# Side chains at the interface with a histidine kinase domain

The target is a protein from Acidobacteriota that contains the dimerisation and phosphoacceptor domain of a signal transduction histidine kinase.

Target sequence: MKLAGRTQIMAEENKVPQELVKELRVLAHDLSNALETIVQATYLLSQATLREDTRRWVELIDQSSQEAVRLNKKLREILRSQG

The binding site is a helical surface where nonpolar side chains lie among polar and charged ones. We approach it with a 94-residue minibinder.

Starting binder sequence: GRRLPSPREFRELERLPPREVYRRLERLLREAGLDAQADRLVRYRRRHPPRSSGPIALGLLRLRQIPPEDREERARAFDRYFDHLVRRRREFGF

Predicted complex (target, then binder):
Amino acid sequence: MKLAGRTQIMAEENKVPQELVKELRVLAHDLSNALETIVQATYLLSQATLREDTRRWVELIDQSSQEAVRLNKKLREILRSQG
Amino acid sequence: GRRLPSPREFRELERLPPREVYRRLERLLREAGLDAQADRLVRYRRRHPPRSSGPIALGLLRLRQIPPEDREERARAFDRYFDHLVRRRREFGF
Repeated sequence: MKLAGRTQIMAEENKVPQELVKELRVLAHDLSNALETIVQATYLLSQATLREDTRRWVELIDQSSQEAVRLNKKLREILRSQG
Repeated sequence: GRRLPSPREFRELERLPPREVYRRLERLLREAGLDAQADRLVRYRRRHPPRSSGPIALGLLRLRQIPPEDREERARAFDRYFDHLVRRRREFGF
């Protein structure tokens, strides 16, 4: 096996096809909108009269929603770098 | 205790064009004499052209739970809800 073949394997592809990038950007925006609704619905839940154990589940949903937002923001940054 | 908005009503509002849901919330605010809140909503929509109905539909449903004659509670509920919406948009880039 030639070392030259390994050198070529180290070269990386840097671009996703632009048609696919456009589709993924639309999906990321739609996901952001859905997450905003989840965040606001969770806020309304937190303002309701809840048992303590239910309140803890609402807090978990809120924390998990924030993590999903962070992940979607990173996805949008990657997509922005693609084009 | 405070009741939650109806999921069925939410789904119906969510299917409307976003500008229609904004119009309904603005109308509700102005009919309640809450012009300052309505003006804030209008400025927000101009600055952030909407792509979805969900967050504003929730706000509309929340205010509909409050009797129309309770102007002060409608104002407080709008202010709290909208402050949270604006804060989270800034924080999360919605």

At the outset, binder helices 4 and 5 cover the target stretch from Glu36 to Leu44, and the binder's C-terminal tail reaches target Leu35, Val69 and Arg76. All structures and binding effects described here are computed, not measured.

Each variant is made from and compared with the parent, the best design up to that point. Edited residues always belong to the binder, and the residues they touch belong to the target.

## The helices over target Gln40, Tyr43 and Leu44

The first variant combines Leu58 to Gln, Tyr81 to Trp and Leu85 to Gln. In the parent, Leu58 rests against Gln40, Ala41 and Leu44, Tyr81 against Gln40, Tyr43 and Leu44, and Leu85 against Glu36 and Gln40. In the prediction, these edits greatly weaken binding, and no reliable complex emerges. Replacing leucines with polar amides while enlarging a ring may spoil the central packing, although the effects cannot be separated.

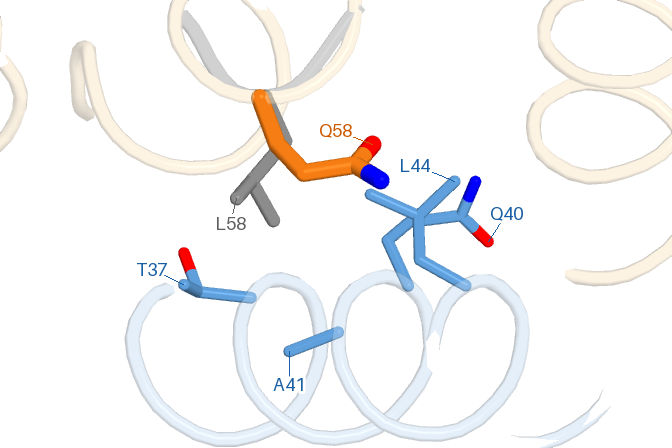
Leu58 to Gln, laid onto the parent's pose near target Thr37, Gln40, Ala41 and Leu44, with the old side chain gray, the new one orange and target residues blue. Throughout, dashed lines are the polar contacts of just the one model drawn; the discussion ignores those that don't recur across predictions.

Leu85 to Phe changes just one of those positions, the leucine lying against Glu36 and Gln40. The predicted change in binding is essentially nil, so the parent stays. Phe85 only grazes those residues, while binder Arg89 gains packing and a salt bridge with Glu36. The gain and the loss may cancel.

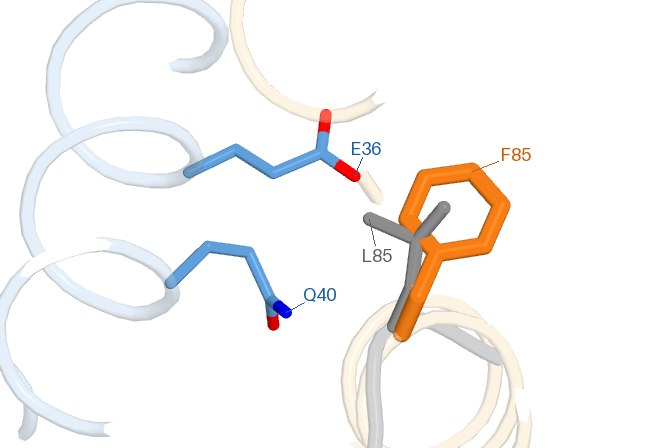
Leu85 to Phe beside target Glu36 and Gln40.

Next come Pro55 to Leu, Leu58 to Asp and Tyr81 to His. Pro55 touches Glu36, while Leu58 and Tyr81 share the surface around Gln40 and Leu44. The set is expected to weaken binding severely, and the binder finds no dependable placement. A carboxylate is costly to bury against nonpolar Ala41 and Leu44, but the smaller ring at 81 or the lost proline could also be responsible.

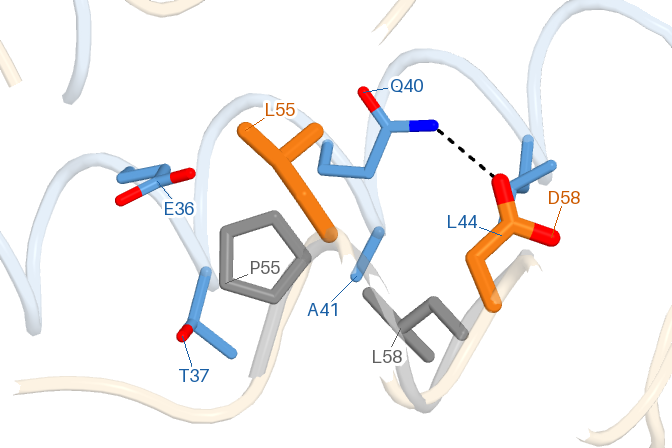
Leu58 to Asp and Pro55 to Leu, with target Glu36, Thr37, Gln40, Ala41 and Leu44.

Arg80 to Tyr alters a helix 5 residue that only brushes Tyr43. Modelling suggests that this edit loosens binding greatly relative to the parent, leaving the pose uncertain. So faint an original contact does not explain the result.

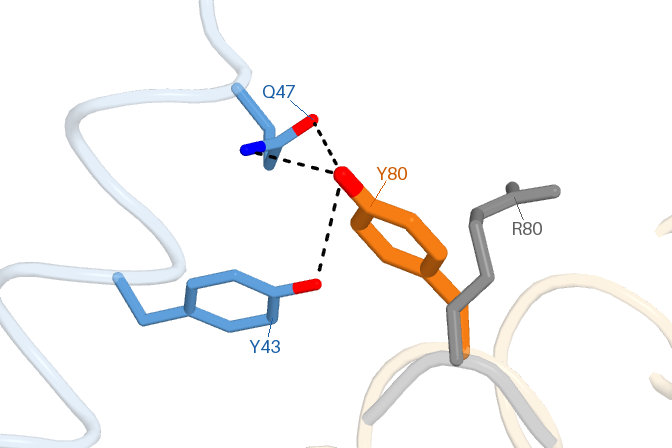
Arg80 to Tyr near target Tyr43 and Gln47.

## The C-terminal tail and its neighbours

Gly93 to Ala adds a methyl group to a tail residue that makes a backbone hydrogen bond with Arg76. The edit leaves predicted binding about the same and is not kept. Ala93 now hardly reaches Arg76. Binder Phe92 trades Gln66 for Leu35, Glu36 and a backbone hydrogen bond to Ser32, while binder Leu85 loses Glu36 and Phe94 loses Leu35. The tail appears to have another arrangement of similar worth.

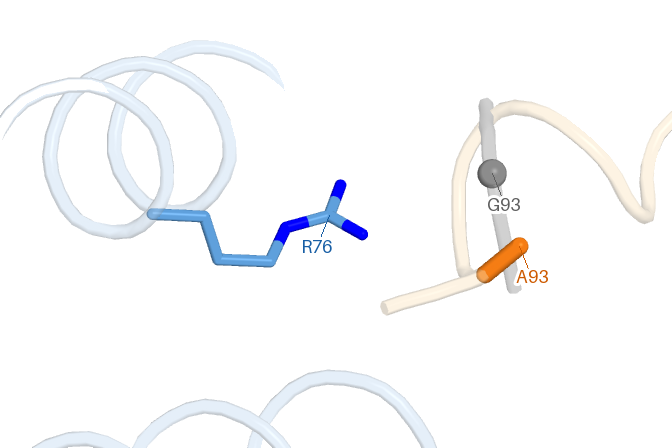
Gly93 to Ala near target Arg76, with the old binder laid onto the new pose.

Another variant pairs Leu85 to Val with Phe94 to Tyr. Leu85 contacts Glu36 and Gln40, and Phe94 nestles among Leu35, Glu36, Val39 and Val69. The computed change in binding is negligible, and the parent is retained.

Val85 keeps only Gln40, and Tyr94 leaves the nonpolar residues to pack and hydrogen-bond with Glu36. Binder Phe92 again exchanges Gln66 for Leu35 and Glu36, Glu91 gains a backbone hydrogen bond to Arg76, and Arg88 loses Val39. The rearrangement plausibly offsets the packing that is lost.

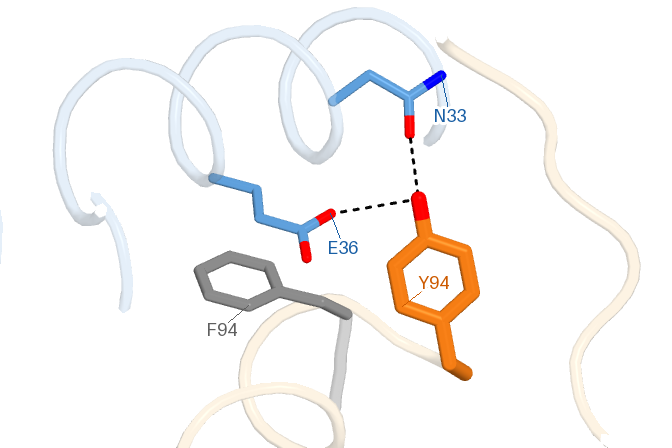
Phe94 to Tyr near target Asn33 and Glu36, with the old binder laid onto the new pose.

Now consider Leu4 to Phe, Tyr81 to Arg and Phe94 to Leu. Leu4 touches Leu45, Tyr81 covers Gln40, Tyr43 and Leu44, and Phe94 occupies the patch around Val39 and Val69. Together the edits are expected to weaken binding sharply, and no trustworthy pose results. Losing well-packed rings at both 81 and 94 is a plausible cause, though no edit is tested alone.

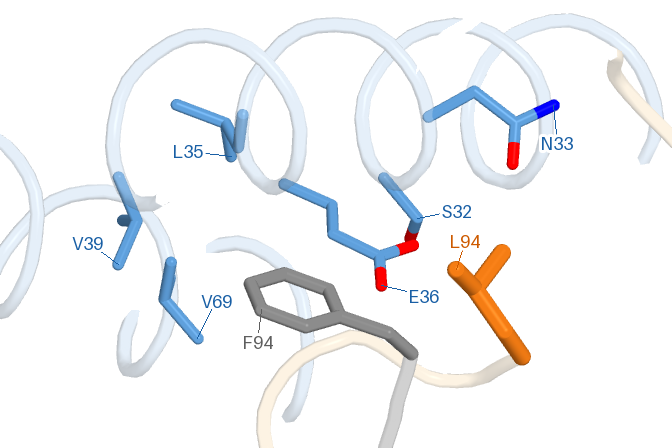
Phe94 to Leu among target Ser32, Asn33, Leu35, Glu36, Val39 and Val69.

The following variant carries Arg51 to Ser, His84 to Asn and Phe94 to Arg. Arg51 skims Asn33, His84 hydrogen-bonds to Gln40 and leans on Tyr43, and Phe94 lies on its largely nonpolar patch. The calculation suggests a much looser association than the parent's, with no settled geometry. Arginine probably suits that patch poorly, and asparagine offers Tyr43 less surface than a ring does, but either could account for the loss.

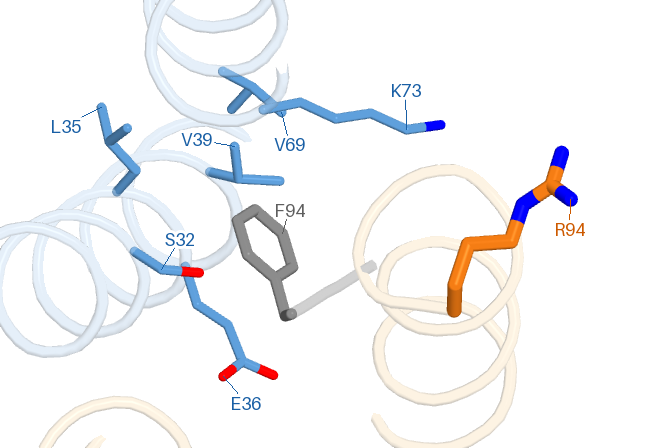
Phe94 to Arg, laid onto the parent's pose near target Leu35, Glu36, Val39 and Val69.

## The loop at target Asn33 and the central face

Arg2 to Glu, Ser52 to Gly and Leu58 to Ile are made together. Arg2 lightly touches Gln47, Ala48 and Thr49, Ser52 sits against Asn33, and Leu58 covers Gln40, Ala41 and Leu44. This combination weakens predicted binding and is set aside.

Glu2 and Ile58 keep their predecessors' partners, Gly52 scarcely meets Asn33, and binder Leu4 gains Ala48. Binder Tyr81, although unedited, loses Gln40, Tyr43 and Leu44. That loss may explain the decline, but we cannot tell which edit causes it.

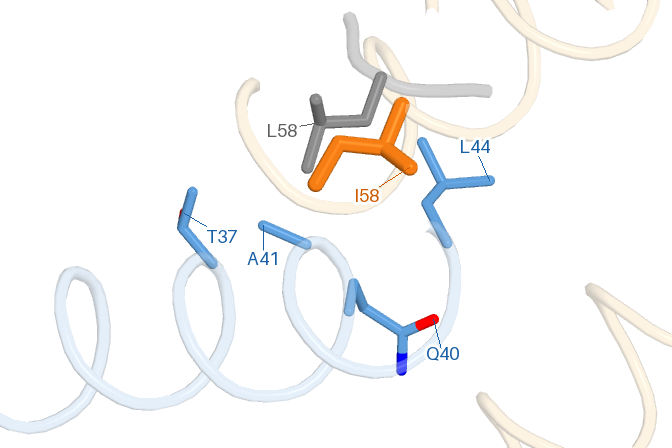
Leu58 to Ile against target Thr37, Gln40, Ala41 and Leu44.

Ser52 to Asn is then combined with Leu85 to Phe. The serine contacts Asn33, and the leucine contacts Glu36 and Gln40. The predicted change in binding is an increase, and this variant becomes the parent.

Asn52 keeps the packing and adds hydrogen bonds to Glu36 and the backbone of Asn33. Phe85 again makes only light contact, and the salt bridge from binder Arg89 to Glu36 returns. Because Phe85 alone is neutral, the comparison points to Asn52, whose longer amide side chain seems able to bridge partners that serine cannot.

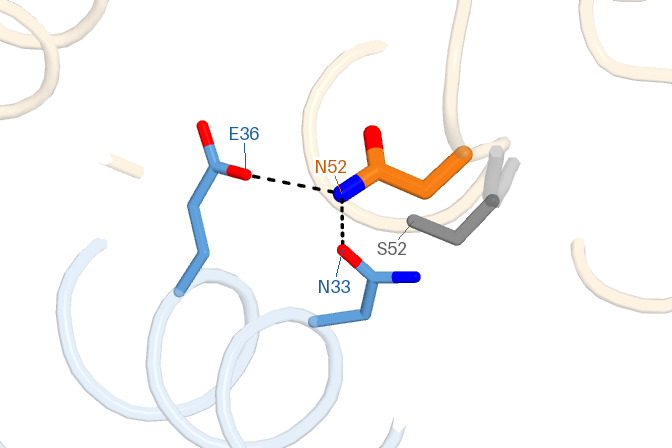
Ser52 to Asn beside target Asn33 and Glu36.

His84 to Lys replaces the ring that hydrogen-bonds to Gln40 and lies against Tyr43. It is expected to weaken binding drastically, and the complex can no longer be modelled with confidence. A flexible, charged chain probably cannot reproduce the compact ring's combination of packing and directed hydrogen bonding.

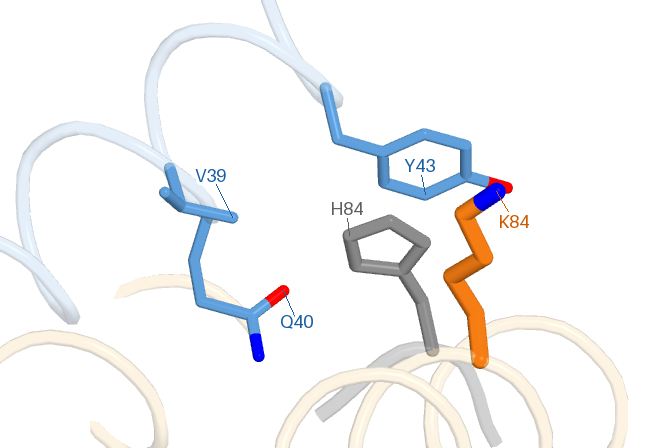
His84 to Lys near target Val39, Gln40 and Tyr43.

## The patch around target Val39 and Val69

Phe94 to Tyr is now made alone, adding a hydroxyl to the ring that contacts Leu35, Glu36, Val39 and Val69. The modelled complex suggests that it loosens binding relative to the parent, so Phe94 stays. Tyr94 retains only Glu36, although binder Pro55 and Phe85 gain packing with Gln40. In both Tyr94 variants the ring leaves the nonpolar patch, perhaps because the hydroxyl resists burial. Here it lacks the hydrogen bond and neighbouring rearrangement that may compensate in the Val85 variant.

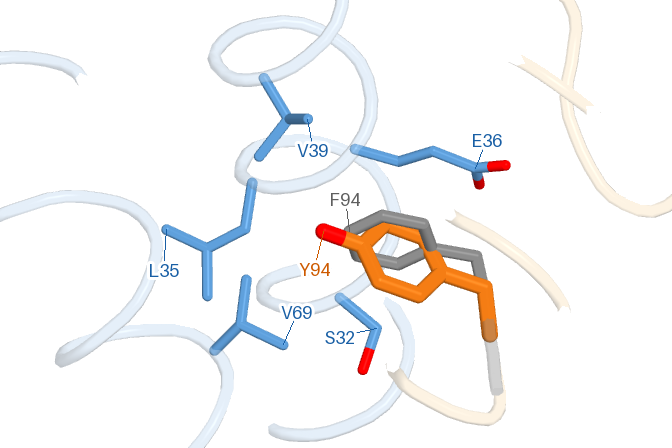
Phe94 to Tyr with target Ser32, Leu35, Glu36, Val39 and Val69.

Phe92 to Tyr makes the same chemical change at the ring lying against Val39, Gln66 and Val69. It strengthens predicted binding and is carried forward. Tyr92 preserves that packing and adds a backbone hydrogen bond with Lys73. This more polar edge of the patch seems to accommodate a hydroxyl without displacing the ring.

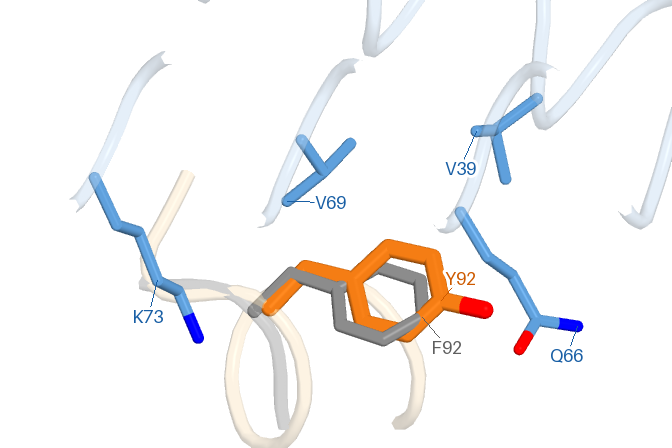
Phe92 to Tyr with target Val39, Gln66, Val69 and Lys73.

Phe94 to Lys puts a charged chain in place of the ring on Leu35, Glu36, Val39 and Val69. The computed change in binding is a large decrease. Lys94 holds no stable contact, and the hydrogen bonds from binder His84 to Gln40 and Tyr92 to Lys73 disappear. Lysine likely prefers solvent to this patch, and losing the terminal anchor may unsettle helix 5.

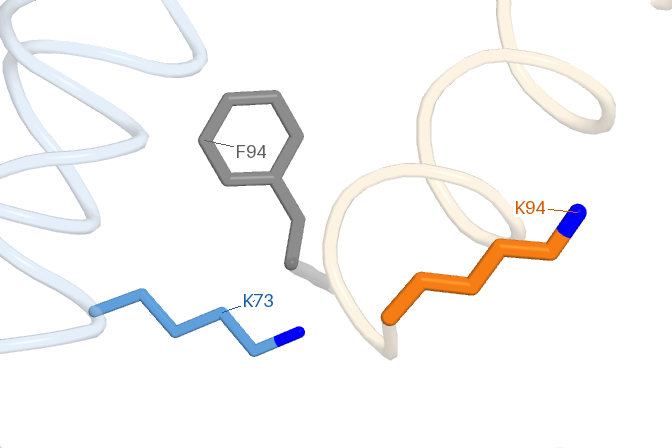
Phe94 to Lys near target Lys73, with the old binder laid onto the new pose.

## The rim and the region around target Asn33

Leu4 to Ile, Arg51 to Tyr and Arg88 to Lys form the next variant. Leu4 touches Leu45, Arg51 grazes His29 and Asn33, and Arg88 rests on Val39. The set is expected to improve binding, and all three edits pass into the new parent.

Ile4 has no lasting contact, Tyr51 settles against Asn33, and Lys88 keeps Val39, presumably through its hydrocarbon stem. The added packing at 51 is a possible explanation, but no variant isolates it.

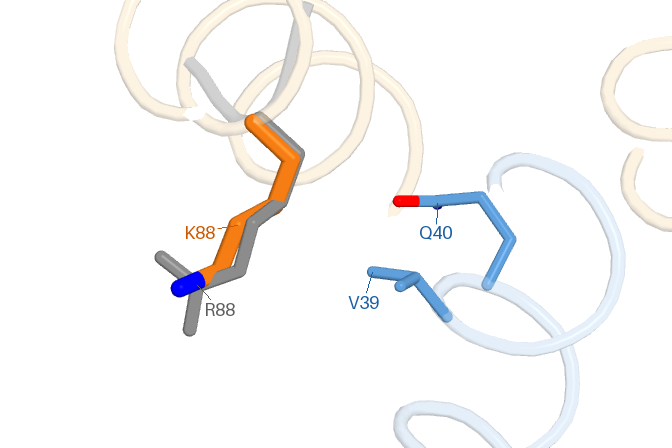
Arg88 to Lys beside target Val39 and Gln40.

Phe10 to Asn comes with Asn52 to Lys. Phe10, in helix 1, lies against Thr37, while Asn52 hydrogen-bonds to Asn33 and Glu36. The modelled complex suggests far looser binding than the parent's.

Asn10 makes no persistent contact, and binder Tyr51 loses Asn33. Lys52 packs against both of the asparagine's partners, with a hydrogen bond to Asn33 and a salt bridge to Glu36. The salt bridge apparently cannot repay the lost aromatic packing, though the two edits remain confounded.

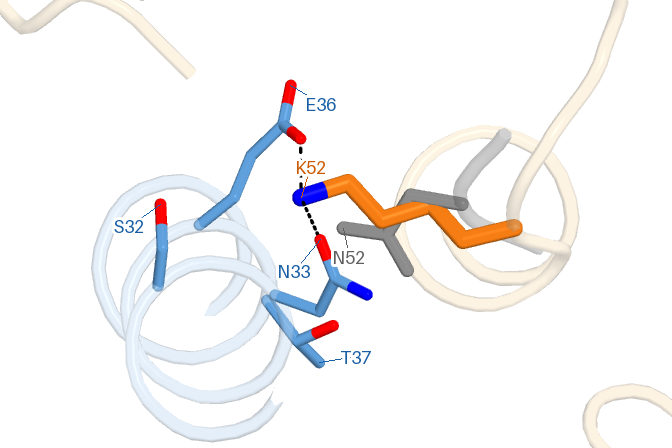
Asn52 to Lys with target Ser32, Asn33, Glu36 and Thr37.

Asn52 to Asp is paired with His84 to Ile. Asn52 bridges Asn33 and Glu36, and His84 engages Gln40 and Tyr43. The pair greatly weakens predicted binding and yields no convincing pose. Aspartate would bring a negative charge close to Glu36, and isoleucine cannot hydrogen-bond through its side chain, so either may be responsible.

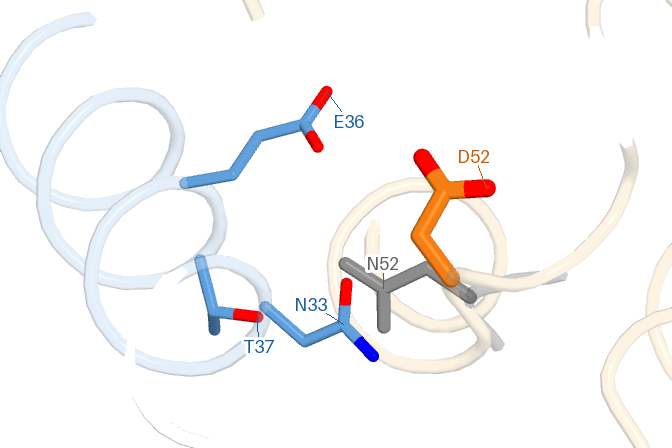
Asn52 to Asp near target Asn33, Glu36 and Thr37.

## What this target wants from a binder

The best design carries Leu4 to Ile, Arg51 to Tyr, Ser52 to Asn, Leu85 to Phe, Arg88 to Lys and Phe92 to Tyr. It is predicted to bind far better than the starting design, with a confidently modelled interface.

Final binder sequence: GRRIPSPREFRELERLPPREVYRRLERLLREAGLDAQADRLVRYRRRHPPYNSGPIALGLLRLRQIPPEDREERARAFDRYFDHFVRKRREYGF

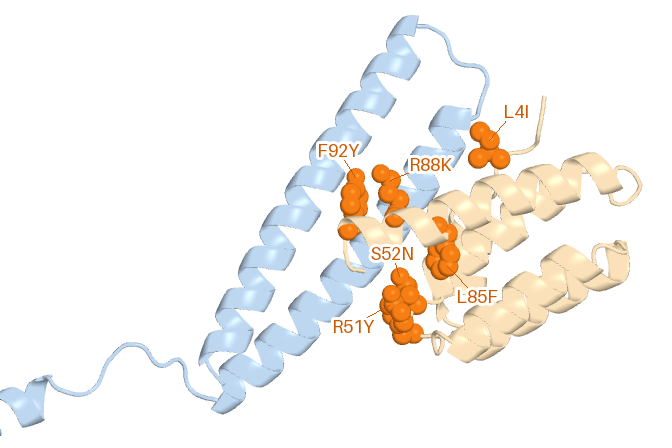
The whole final complex, with the target pale blue, the binder pale orange and side chains that differ from the start as orange spheres.

At the centre, the predictions favor nonpolar Leu58 and aromatic Tyr81 over target Gln40 and Leu44, with His84 supplying both a ring against Tyr43 and a hydrogen bond to Gln40. At the tail they favor a plain phenyl ring at 94, on target Leu35, Val39 and Val69, and tyrosine at 92, toward Gln66 and Lys73. Near target Asn33 and Glu36 they favor a neutral amide at 52, accompanied by the Arg89 salt bridge. Phe10 on target Thr37, Tyr51 on Asn33 and Lys88 on Val39 complete the favored arrangement, although their separate contributions are unknown.

Binder positions 85 and 93 appear more tolerant. The predictions argue against lysine at 84, lysine or tyrosine at 94, and tyrosine at 80, despite that position's faint contact. Evidence from combined edits only also cautions against polar residues at 58, charge at 52, and replacing Phe10 or Tyr81.